# Antibody Fv Variants Against a YbaK/Aminoacyl-tRNA Synthetase-Associated Domain-Containing Protein

The target was a YbaK/aminoacyl-tRNA synthetase-associated domain-containing protein from Pseudomonadota; its sequence was: MAADVFDQLVALLNDAKAKFRVIEHEAEGRSEAISAIRGNRPDQAAKAMVLDVRGGGAGKRHVLAILPGNRKLDFTAVANLFEARKCGFASPDTAQELTGCVMGSVPPFSLNPALAIVVEEDLLGNDTLFFNAGRLDRSMELDTKDWLAVARPRIAKIAA

The starting binder was an antibody Fv, with heavy-chain residues prefixed H:, light-chain residues prefixed L:, and each chain numbered sequentially: VH: EVQLVESGGGLMRPGGSLKLSCAASGFTFSSYDMSWVRQTPEKRLEWVAYIFGGVSLKYYADTEKGRFTISRDNAKNTLYLQLSSLKIEDTAMYYCVRLLGTWDGKRYWGQGTSVTVSS VL: DIKMTQSPSSMYASLGERVTFTCKASQDVSQQVSWFQQRPGKSPKTLIYRAEMLADGVPSRFSGSGSGQDYSLTISSLEYEDMGVYFCLQEFGFGFTFGGGTKLELK

Modelled complex:
């Protein structure tokens, strides 16, 4: 059986000697609700969203957008960043295929070379980040510098 | 078009100091991460330092820790590398490199500037 | 430090041949591997990023593959302009380490 995304993520972070901890909780995928359960500020949550970016210079591709849990995505900003005509959410089926995760459990990492990561720069003002770690009942708190070192995202202004 | 032009190299004695510059044009400099990579006379490539575009974070190779300082001036579209306490093994061609983490297919390397350290 | 082992140091090939370069990492680097070409007298040029993604403007005869510790770069049909030195780089956790390079020479 293929290793689940949570197990892969734990291995990845241990290999990088990252400072993180696992948080076990009741299943919850909604960003603000899970922040209440974990006890973090909503702006510390790293909300991960799979986007469909197409047209113009971008062609047809997918992107993993990471932003504070209390912010909304600026789809026009993302489209401009990739020189695309339009940007919207990927279908739930496509998102699950690309990430191996059910909706609400997608961590701010990509194990898929074709799924590039972009992060809202405002998220990086936090010392640590909180997120669901490939399961609706498992989260992580991760040092922000260690997240940057492992995820190696593109940093931009993508939140409204 | 993207251009990266390094300057400030030269011949130095051990223990000396030198500041390298990389003038950038043809892109929004402040939006990109930048790095310094050097190539030794034996043609080996060695990473030196990394600086982010969107946050105030810097990373250095272990062998250069404490001797080198990477910095940038976004108003002047210029990347810097301050070399201090120079050693003979710092002799290399120094390249500046533009990147966006590991997800950008448009990585660009400058032409390099030569640093020679000898007694 | 994560070591990238690249051998042999040189190889010979004829025009039109399929050529494969290999690198082995001392640990799993999660496909955070890039490949570079350096032509004589020039600065390096990125060919592949994230192990398998073709960089912009690079001919489709170049491809990359690999996972875990083992990575390769392939030229499907060698052209004269492909002569030079090829380097791999791992970027896992800001632990940047280059392979020693493989010089490609015309037979």
């Amino acid at each position: 059986m293929a290793a689940d995304v949570f197990d892969q993520l734990v291995a990845l972070l241990n290999d990088a000697k990252a400072k993180f901890r696992v948080i076990e909780h009741e299943a919850e995928g909604r960003s603000e609700a899970i922040s209440a359960i974990r006890g973090n500020r909503p702006d510390q949550a790293a909300k991960a969203m799979v986007l469909d970016v197409r047209g113009g210079g971008a062609g047809k591709r997918h992107v993993l957008a990471i932003l504070p849990g209390n912010r909304k995505l600026d789809f026009t900003a993302v489209a401009n960043l990739f020189e695309a005509r339009k940007c919207g959410f990927a279908s739930p089926d496509t998102a699950q295929e690309l990430t191996g995760c059910v909706m609400g459990s997608v961590p701010p990492f990509s194990l898929n070379p074709a799924l590039a990561i972009v992060v809202e720069e405002d998220l990086l003002g936090n010392d640590t980040l909180f997120f669901n770690a490939g399961r609706l009942d498992r989260s992580m708190e991760l040092d922000t510098k260690d997240w940057l070192a492992v995820a190696r995202p593109r940093i931009a202004k993508i939140a409204a | 078009e993207v251009q990266l032009v390094e300057s400030g190299g030269g011949l130095m004695r051990p223990g000396g100091s030198l500041k390298l510059s990389c003038a950038a044009s043809g892109f929004t400099f402040s939006s990109y991460d930048m790095s310094w990579v050097r190539q030794t006379p034996e043609k080996r490539l060695e990473w030196v330092a990394y600086i982010f575009g969107g946050v105030s974070l810097k990373y250095y190779a272990d062998t250069e820790k404490g001797r080198f300082t990477i910095s940038r001036d976004n108003a002047k579209n210029t990347l810097y590398l301050q070399l201090s306490s120079l050693k003979i093994e710092d002799t290399a061609m120094y390249y500046c490199v533009r990147l966006l983490g590991t997800w950008d297919g448009k990585r660009y390397w400058g032409q390099g500037t030569s640093v020679t350290v000898s007694s | 430090d994560i070591k990238m082992t690249q051998s042999p140091s040189s190889m010979y090939a004829s025009l039109g041949e399929r050529v494969t370069f290999t690198c082995k990492a001392s640990q799993d680097v999660s496909q955070q591997v890039s490949w570079f070409q350096q032509r004589p007298g020039k600065s390096p040029k990125t060919l592949i990023y994230r192990a398998e993604m073709l960089a912009d403007g690079v001919p489709s005869r170049f491809s990359g593959s690999g996972s875990g510790q083992d990575y390769s770069l392939t030229i499907s049909s060698l052209e004269y302009e492909d002569m030079g030195v090829y380097f791999c780089l791992q970027e896992f956790g800001f632990g940047f380490t280059f392979g020693g390079g493989t010089k490609l020479e015309l037979k």

All structures and binding changes described here were computed by a structure prediction model, not measured.

1. H:p.Gly54Val, in CDR-H2 of the binder, was predicted to produce tighter binding than the starting design, which served as the first parent. Gly54 had made only marginal contact with target Glu121 and Ile155, whereas Val54 rested firmly against both. The added nonpolar surface probably suited Ile155. The gain came despite the loss of a hydrogen bond from H:Tyr59 to the backbone of target Lys145 and of contact between L:Phe96 and target Arg152. The variant became the new parent.

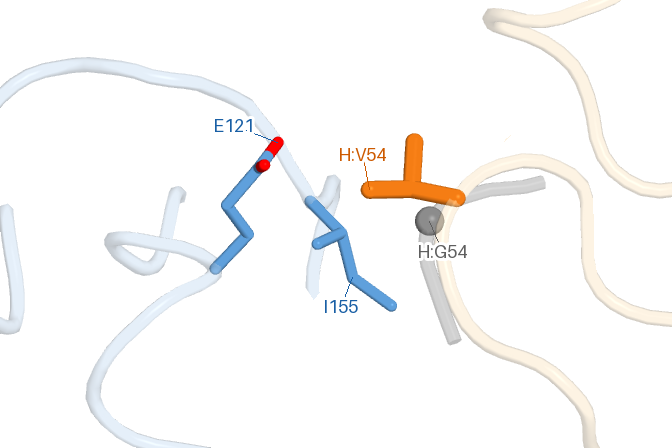
H:p.Gly54Val beside target Glu121 and Ile155, with the old side chain in gray, the new one in orange and the target residues in blue. Each close-up shows one of several predicted models, with close polar atoms joined by dashes; only those that persist from model to model count as bonds in the text.

2. The next variant combined three CDR-H2 mutations, H:p.Phe52Gln, H:p.Val54Pro and H:p.Leu57Phe. Together they were predicted to weaken affinity for the target severely. In the parent, Phe52 lay against target Ile155, Val54 touched Glu121 and Ile155, and Leu57 covered part of Lys145. The model could not place any of the three replacements reliably, so no new contacts could be read. Exchanging aromatic Phe52 for polar Gln may have contributed, but the three effects could not be separated. The parent was retained.

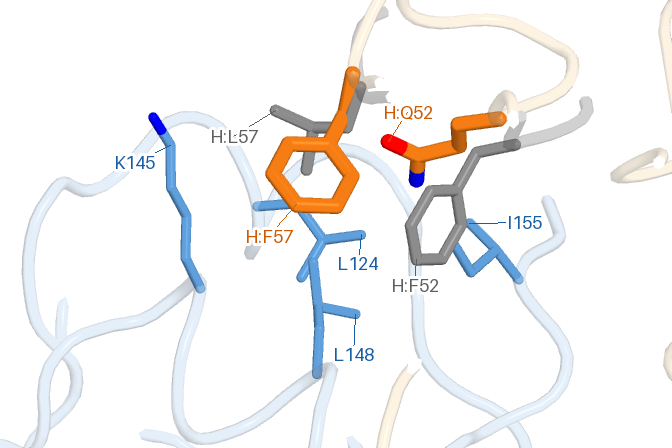
H:p.Leu57Phe and H:p.Phe52Gln, with the variant laid onto the earlier design's pose, near target Leu124, Lys145, Leu148 and Ile155.

3. The L:p.Glu91Asp variant, altered in CDR-L3, was predicted to be a far weaker binder than the parent. Glu91 had formed a salt bridge with target Arg152 through its side chain and a hydrogen bond to the same residue through its backbone. Asp91 kept only the backbone bond. Both side chains are negatively charged, but Asp is shorter, which may have cost it the ion pair. H:Tyr50 and L:Phe96 gained contact with Arg152, evidently without compensating. The parent was unchanged.

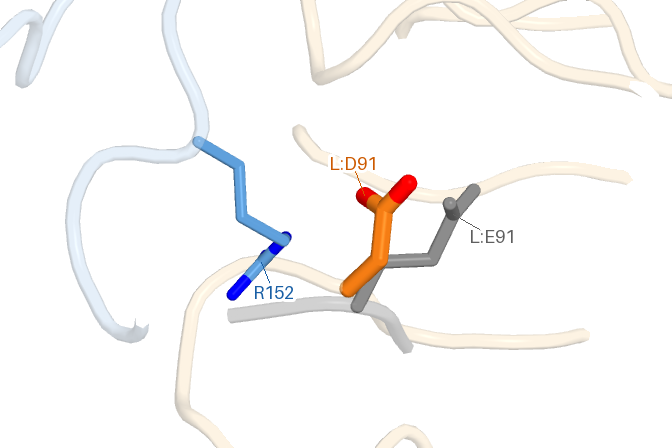
L:p.Glu91Asp near target Arg152, with the old binder laid onto the new pose.

4. The computed outcome of L:p.Gln27Lys, in CDR-L1, for engagement of the target was a loss. Gln27 had only grazed target Asp15. Lys27 pressed against that residue and formed a hydrogen bond to its backbone, and a positive charge near an acidic residue would ordinarily be expected to help. The listed contacts therefore did not explain the weaker prediction. The parent stood.

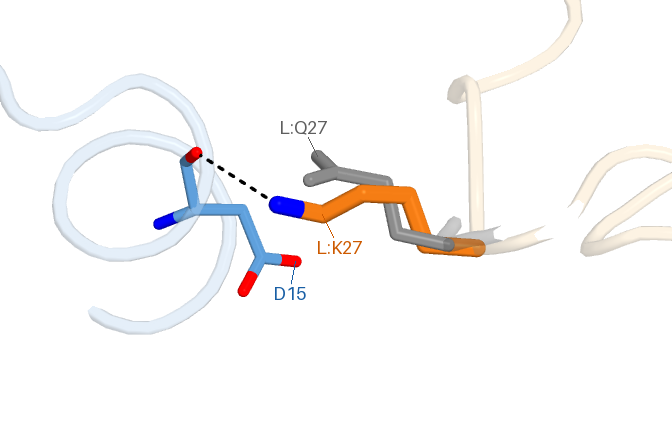
L:p.Gln27Lys near target Asp15.

5. H:p.Val54Lys, which revisited the CDR-H2 position altered in the first variant, was predicted to produce binding equivalent to the parent's. Val54 had touched target Glu121 and Ile155. Lys54 remained against Ile155 and formed a salt bridge with Glu121. The new charge pairing may have offset the loss of a compact nonpolar side chain. Elsewhere, L:Phe96 gained contact with target Arg152 while L:Glu91 lost its salt bridge there. With no advantage predicted, Val54 was kept.

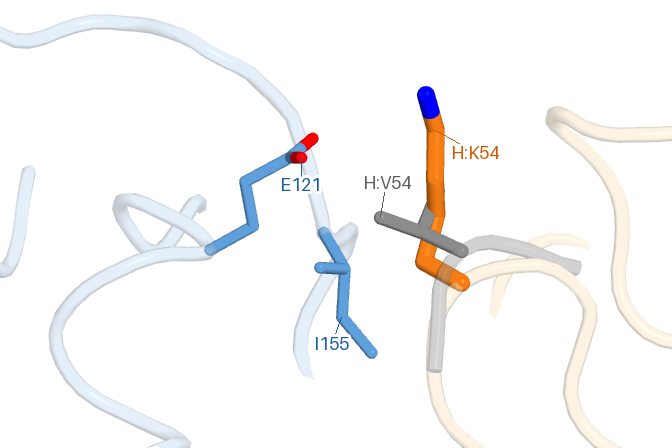
H:p.Val54Lys near target Glu121 and Ile155.

6. L:p.Ser30His, in CDR-L1, was predicted to improve affinity for the target. Ser30 had made only slight contact with target Leu12 and Leu111. His30 lay against Leu12 and Asp15 and also hydrogen-bonded to Asp15. A larger, aromatic side chain that can also hydrogen-bond plausibly suited this mixed nonpolar and acidic patch. H:Tyr50 and L:Phe96 gained contact with target Arg152, although the salt bridge from L:Glu91 was absent. This variant became the parent, carrying both Val54 and His30.

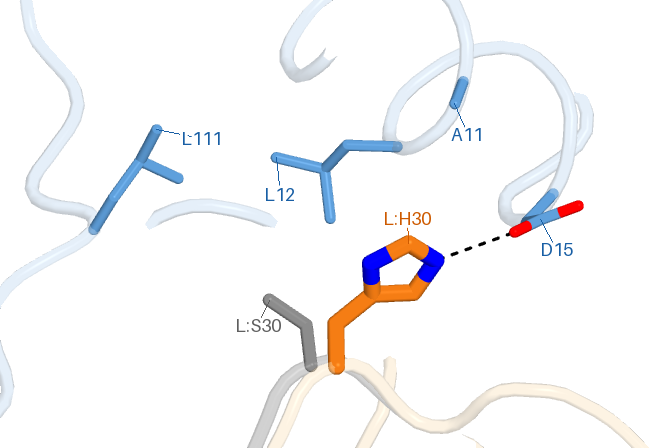
L:p.Ser30His near target Ala11, Leu12, Asp15 and Leu111.

7. The variant carrying H:p.Leu57Phe in CDR-H2, H:p.Thr102Asp in CDR-H3 and L:p.Phe92Gly in CDR-L3 was predicted to be a weaker binder than the parent. Phe57 kept Leu57's contact with target Lys145 and added Leu148. Asp102 preserved both the backbone hydrogen bond and the side-chain contact with Arg152. Gly92, however, abandoned the contacts Phe92 had made with Leu12, Asp15 and Ala16. Losing that large aromatic side chain was a plausible cause, but the mutations were not tested separately. H:Trp103 also lost contact with target Ser110 and Pro113. The parent was retained.

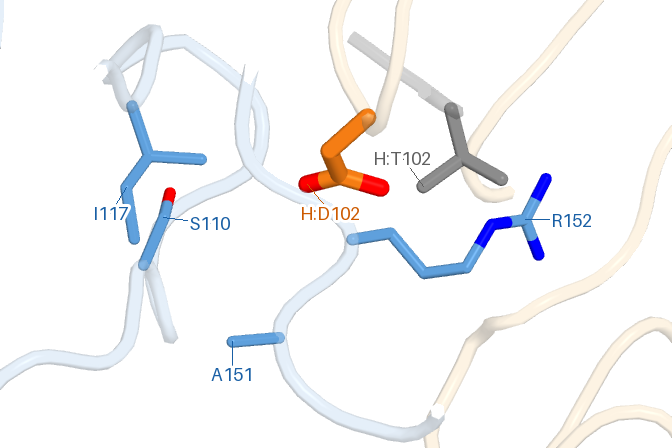
H:p.Thr102Asp near target Ser110, Ile117, Ala151 and Arg152.

8. The predicted outcome of H:p.Tyr50Leu and H:p.Tyr59Lys in CDR-H2, together with H:p.Thr102Ile in CDR-H3, was no change in engagement of the target. Leu50 gave up Tyr50's hydrogen bond and contact with target Arg152. Lys59 made no lasting contact, but Tyr59 had barely reached Lys145. Ile102 maintained Thr102's interactions with Arg152. The salt bridge from L:Glu91 to Arg152 returned, which may have balanced the loss at position 50. The parent stayed in place.

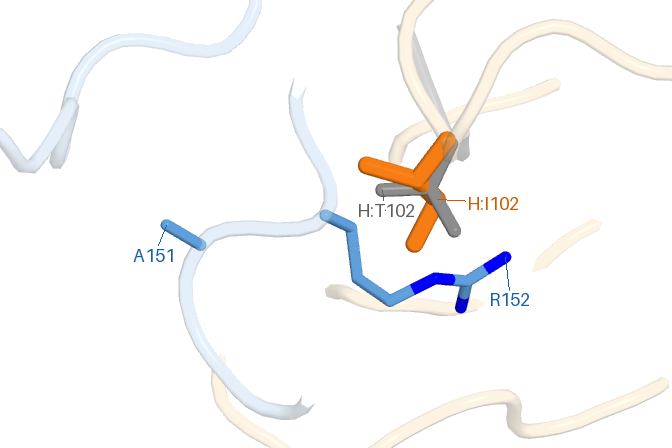
H:p.Thr102Ile near target Ala151 and Arg152.

9. L:p.Gly93Asn, in CDR-L3, was predicted to produce binding equivalent to the parent's. Gly93 had lain close to target Ala149 and Arg152 with only marginal contact. Asn93 instead used its side chain to hydrogen-bond to the backbone of Ala16. One additional polar contact was apparently not enough to shift the prediction. Gly93 was kept.

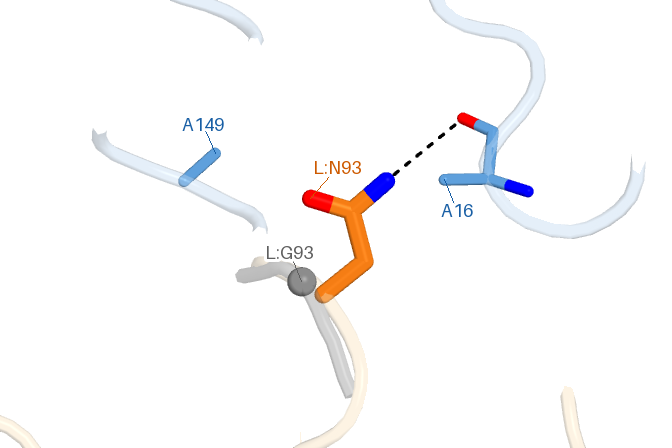
L:p.Gly93Asn near target Ala16 and Ala149.

10. L:p.Phe96Leu, also in CDR-L3, was predicted to leave affinity for the target as it was. Phe96 had rested against target Arg152, while the smaller Leu96 only brushed it. The hydrogen bond from H:Tyr50 to Arg152 disappeared as well. Other contacts around Arg152 may have been sufficient to absorb these losses. The parent did not change.

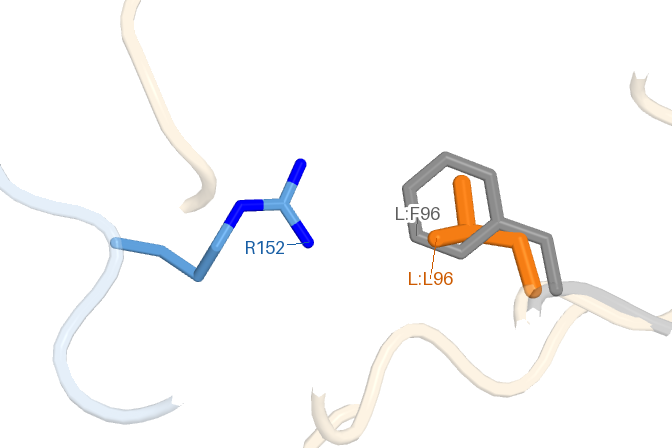
L:p.Phe96Leu near target Arg152.

11. The H:p.Val55Ala variant, altered in CDR-H2, was predicted to be a weaker binder than the parent. Val55 had covered target Leu124 and Ile155; Ala55 held no lasting contact with the target. The smaller side chain probably left too little nonpolar surface for these two hydrophobic residues. Several interactions in the heavy chain also vanished, including the hydrogen bonds from Tyr50 and the Thr102 backbone to target Arg152. A regained salt bridge from L:Glu91 did not make up the difference. Val55 remained in the parent.

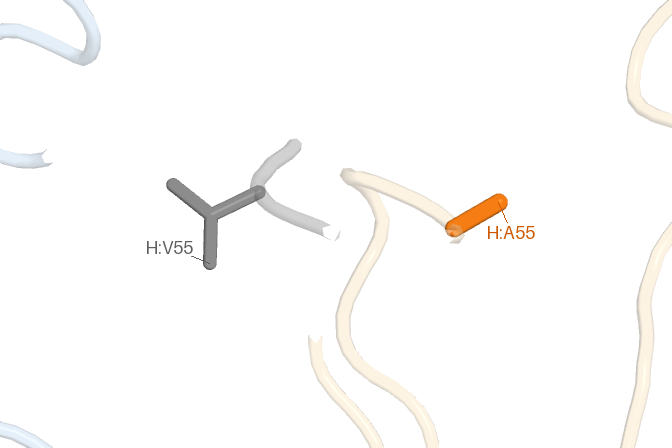
H:p.Val55Ala, with the old binder laid onto the new pose and no target residue close enough to be drawn.

12. The predicted outcome of H:p.Tyr50Arg and H:p.Phe52Trp in CDR-H2, combined with L:p.Glu52Gly in CDR-L2, was a large loss of target engagement. Tyr50 had hydrogen-bonded to target Arg152 and lain against it, whereas Arg50 scarcely met it. Trp52 made only faint contact with Leu148, Ala149 and Ile155, in place of Phe52's firmer hold on Leu148 and Ile155. Gly52 lost Glu52's contact with Pro113. Placing Arg50 near a target arginine probably introduced charge repulsion, but the share of each mutation remained unknown. The parent was kept.

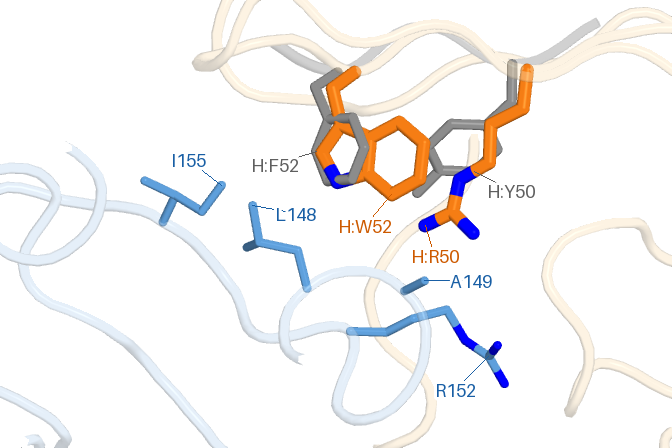
H:p.Phe52Trp and H:p.Tyr50Arg near target Leu148, Ala149, Arg152 and Ile155.

13. H:p.Tyr50Lys in CDR-H2, with L:p.Gly93Met and L:p.Phe96Trp in CDR-L3, was predicted to produce much looser binding than the parent. The binder settled in a different position on the target. Lys50 made no lasting contact, Met93 came only marginally near Glu24 and Arg138, and Trp96 just reached Glu24. H:Trp103 lost contact with target Ser110, Pro113 and Leu115. The added bulk in CDR-L3 may have disturbed the original fit, though the combination did not show which mutation was responsible. The parent was retained.

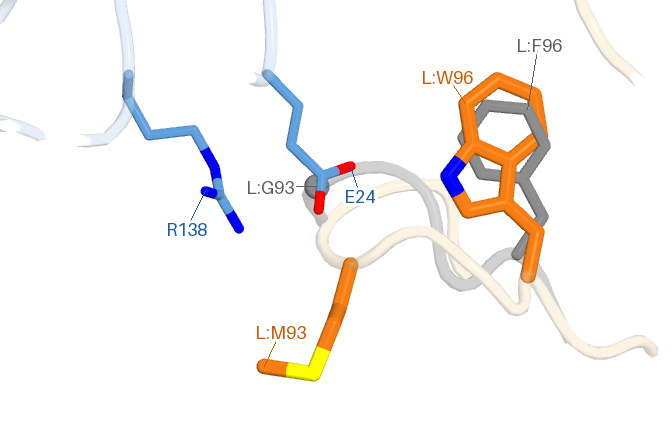
L:p.Gly93Met and L:p.Phe96Trp near target Glu24 and Arg138, with the old binder laid onto the new pose.

14. L:p.Phe92Met, in CDR-L3, was predicted to leave affinity for the target unchanged. Met92 maintained the contacts Phe92 had made with target Leu12, Asp15 and Ala16. Both side chains are large and nonpolar, which probably explained why one could stand in for the other. Hydrogen bonds gained by L:Gln27 and L:Arg50 were accompanied by the loss of those from H:Tyr50 and L:Gln32. Phe92 stayed in the parent.

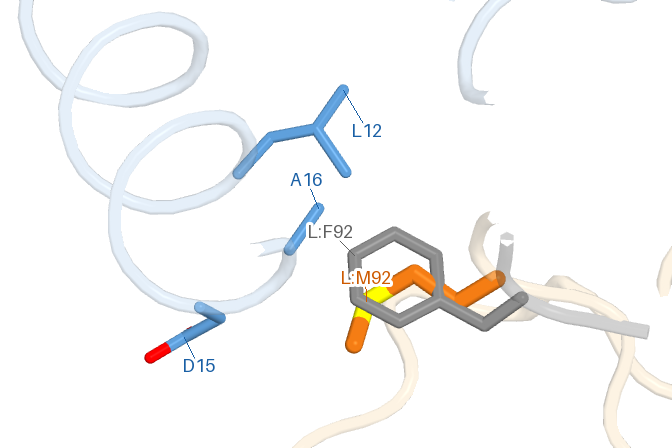
L:p.Phe92Met near target Leu12, Asp15 and Ala16.

15. The H:p.Thr102Tyr variant, altered in CDR-H3, was predicted to be a weaker binder than the parent. Thr102 had paired with target Arg152 through a backbone hydrogen bond while its side chain touched the same residue. Tyr102 kept the side-chain contact but lost the backbone bond. Its greater bulk may have disturbed the local fit, since H:Tyr50 also lost its interactions with Arg152. New hydrogen bonds from H:Tyr59 and L:Gln27 did not prevent the predicted decline. Thr102 was retained.

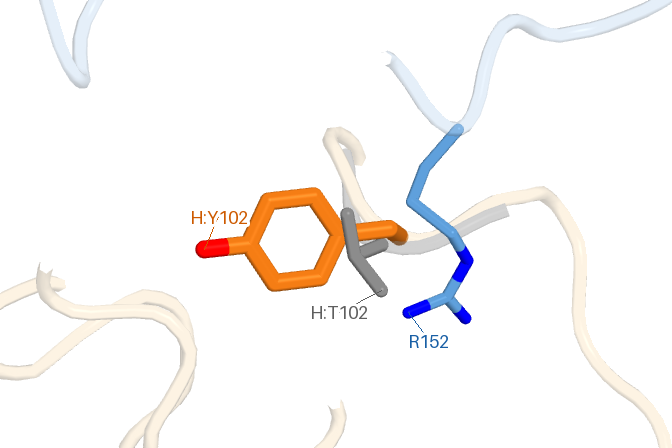
H:p.Thr102Tyr near target Arg152.

16. The predicted outcome of H:p.Val55Ile in CDR-H2, H:p.Thr102Ala in CDR-H3 and L:p.Gln32Tyr in CDR-L1 was an improvement in target engagement. Ile55 preserved Val55's contacts with target Leu124 and Ile155. Ala102 kept the backbone hydrogen bond and contact with Arg152. Tyr32 retained Gln32's hydrogen bond to the backbone of Val150 and added contact with Arg152. That extra aromatic surface may have helped, but the gain belonged to the set, not to any proven member. H:Tyr50 lost its interactions with Arg152. This variant became the parent.

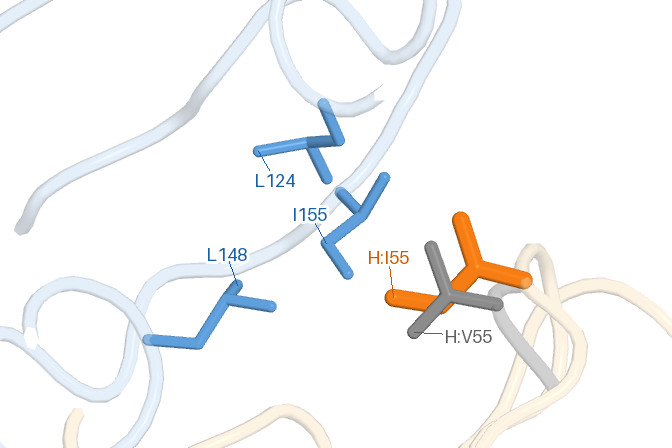
H:p.Val55Ile near target Leu124, Leu148 and Ile155.

The best design overall was therefore the last variant, which carried H:p.Gly54Val, H:p.Val55Ile, H:p.Thr102Ala, L:p.Ser30His and L:p.Gln32Tyr. It was predicted to bind far more strongly than the starting design, and its modelled interface was confident. Its sequence was: VH: EVQLVESGGGLMRPGGSLKLSCAASGFTFSSYDMSWVRQTPEKRLEWVAYIFGVISLKYYADTEKGRFTISRDNAKNTLYLQLSSLKIEDTAMYYCVRLLGAWDGKRYWGQGTSVTVSS VL: DIKMTQSPSSMYASLGERVTFTCKASQDVHQYVSWFQQRPGKSPKTLIYRAEMLADGVPSRFSGSGSGQDYSLTISSLEYEDMGVYFCLQEFGFGFTFGGGTKLELK

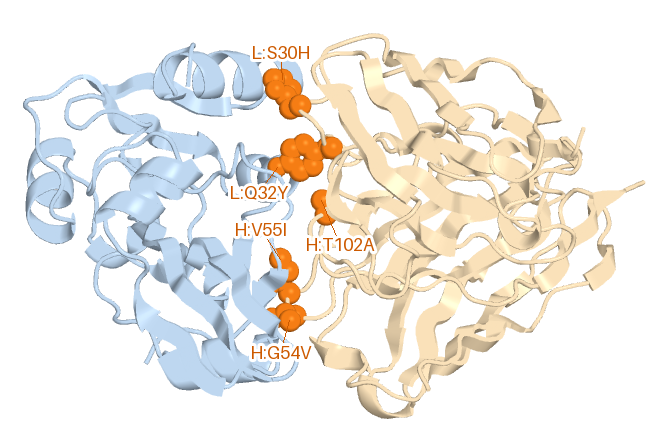
The whole final complex, with the target in pale blue, the binder in pale orange and the side chains that differ from the start as orange spheres.

What the predictions favored for this target was a nonpolar CDR-H2 set against target Leu124 and Ile155. Val suited H:54, where Lys performed equally well by pairing with Glu121. H:55 called for a branched side chain, Val or Ile, and Ala was too small. H:Phe52 was best left alone: both replacements fell in strongly weakened combinations, although neither was tested by itself.

Around target Arg152, the clearest requirement was L:Glu91, since even Asp was costly. Its salt bridge came and went among the better designs, however, so that contact alone did not settle the outcome. H:102 favored a residue that preserved the backbone hydrogen bond; Ala and Ile did so in combinations that held or gained, while Tyr lost it. H:Tyr50 seemed replaceable by Leu, but Arg and Lys appeared only in severe losses and were best avoided beside Arg152.

On the light-chain side, His at L:30 suited Leu12 and Asp15, and L:92 needed a large nonpolar residue, Phe or Met. Lys at L:27 was disfavored for reasons the contacts did not reveal. L:93 accepted Gly or Asn, and L:96 accepted Phe or Leu; bulkier choices at both positions appeared only in one poor combination. H:Trp103, never mutated, spanned several target residues from Ser110 to Arg152 in the final model and was a sensible residue to preserve.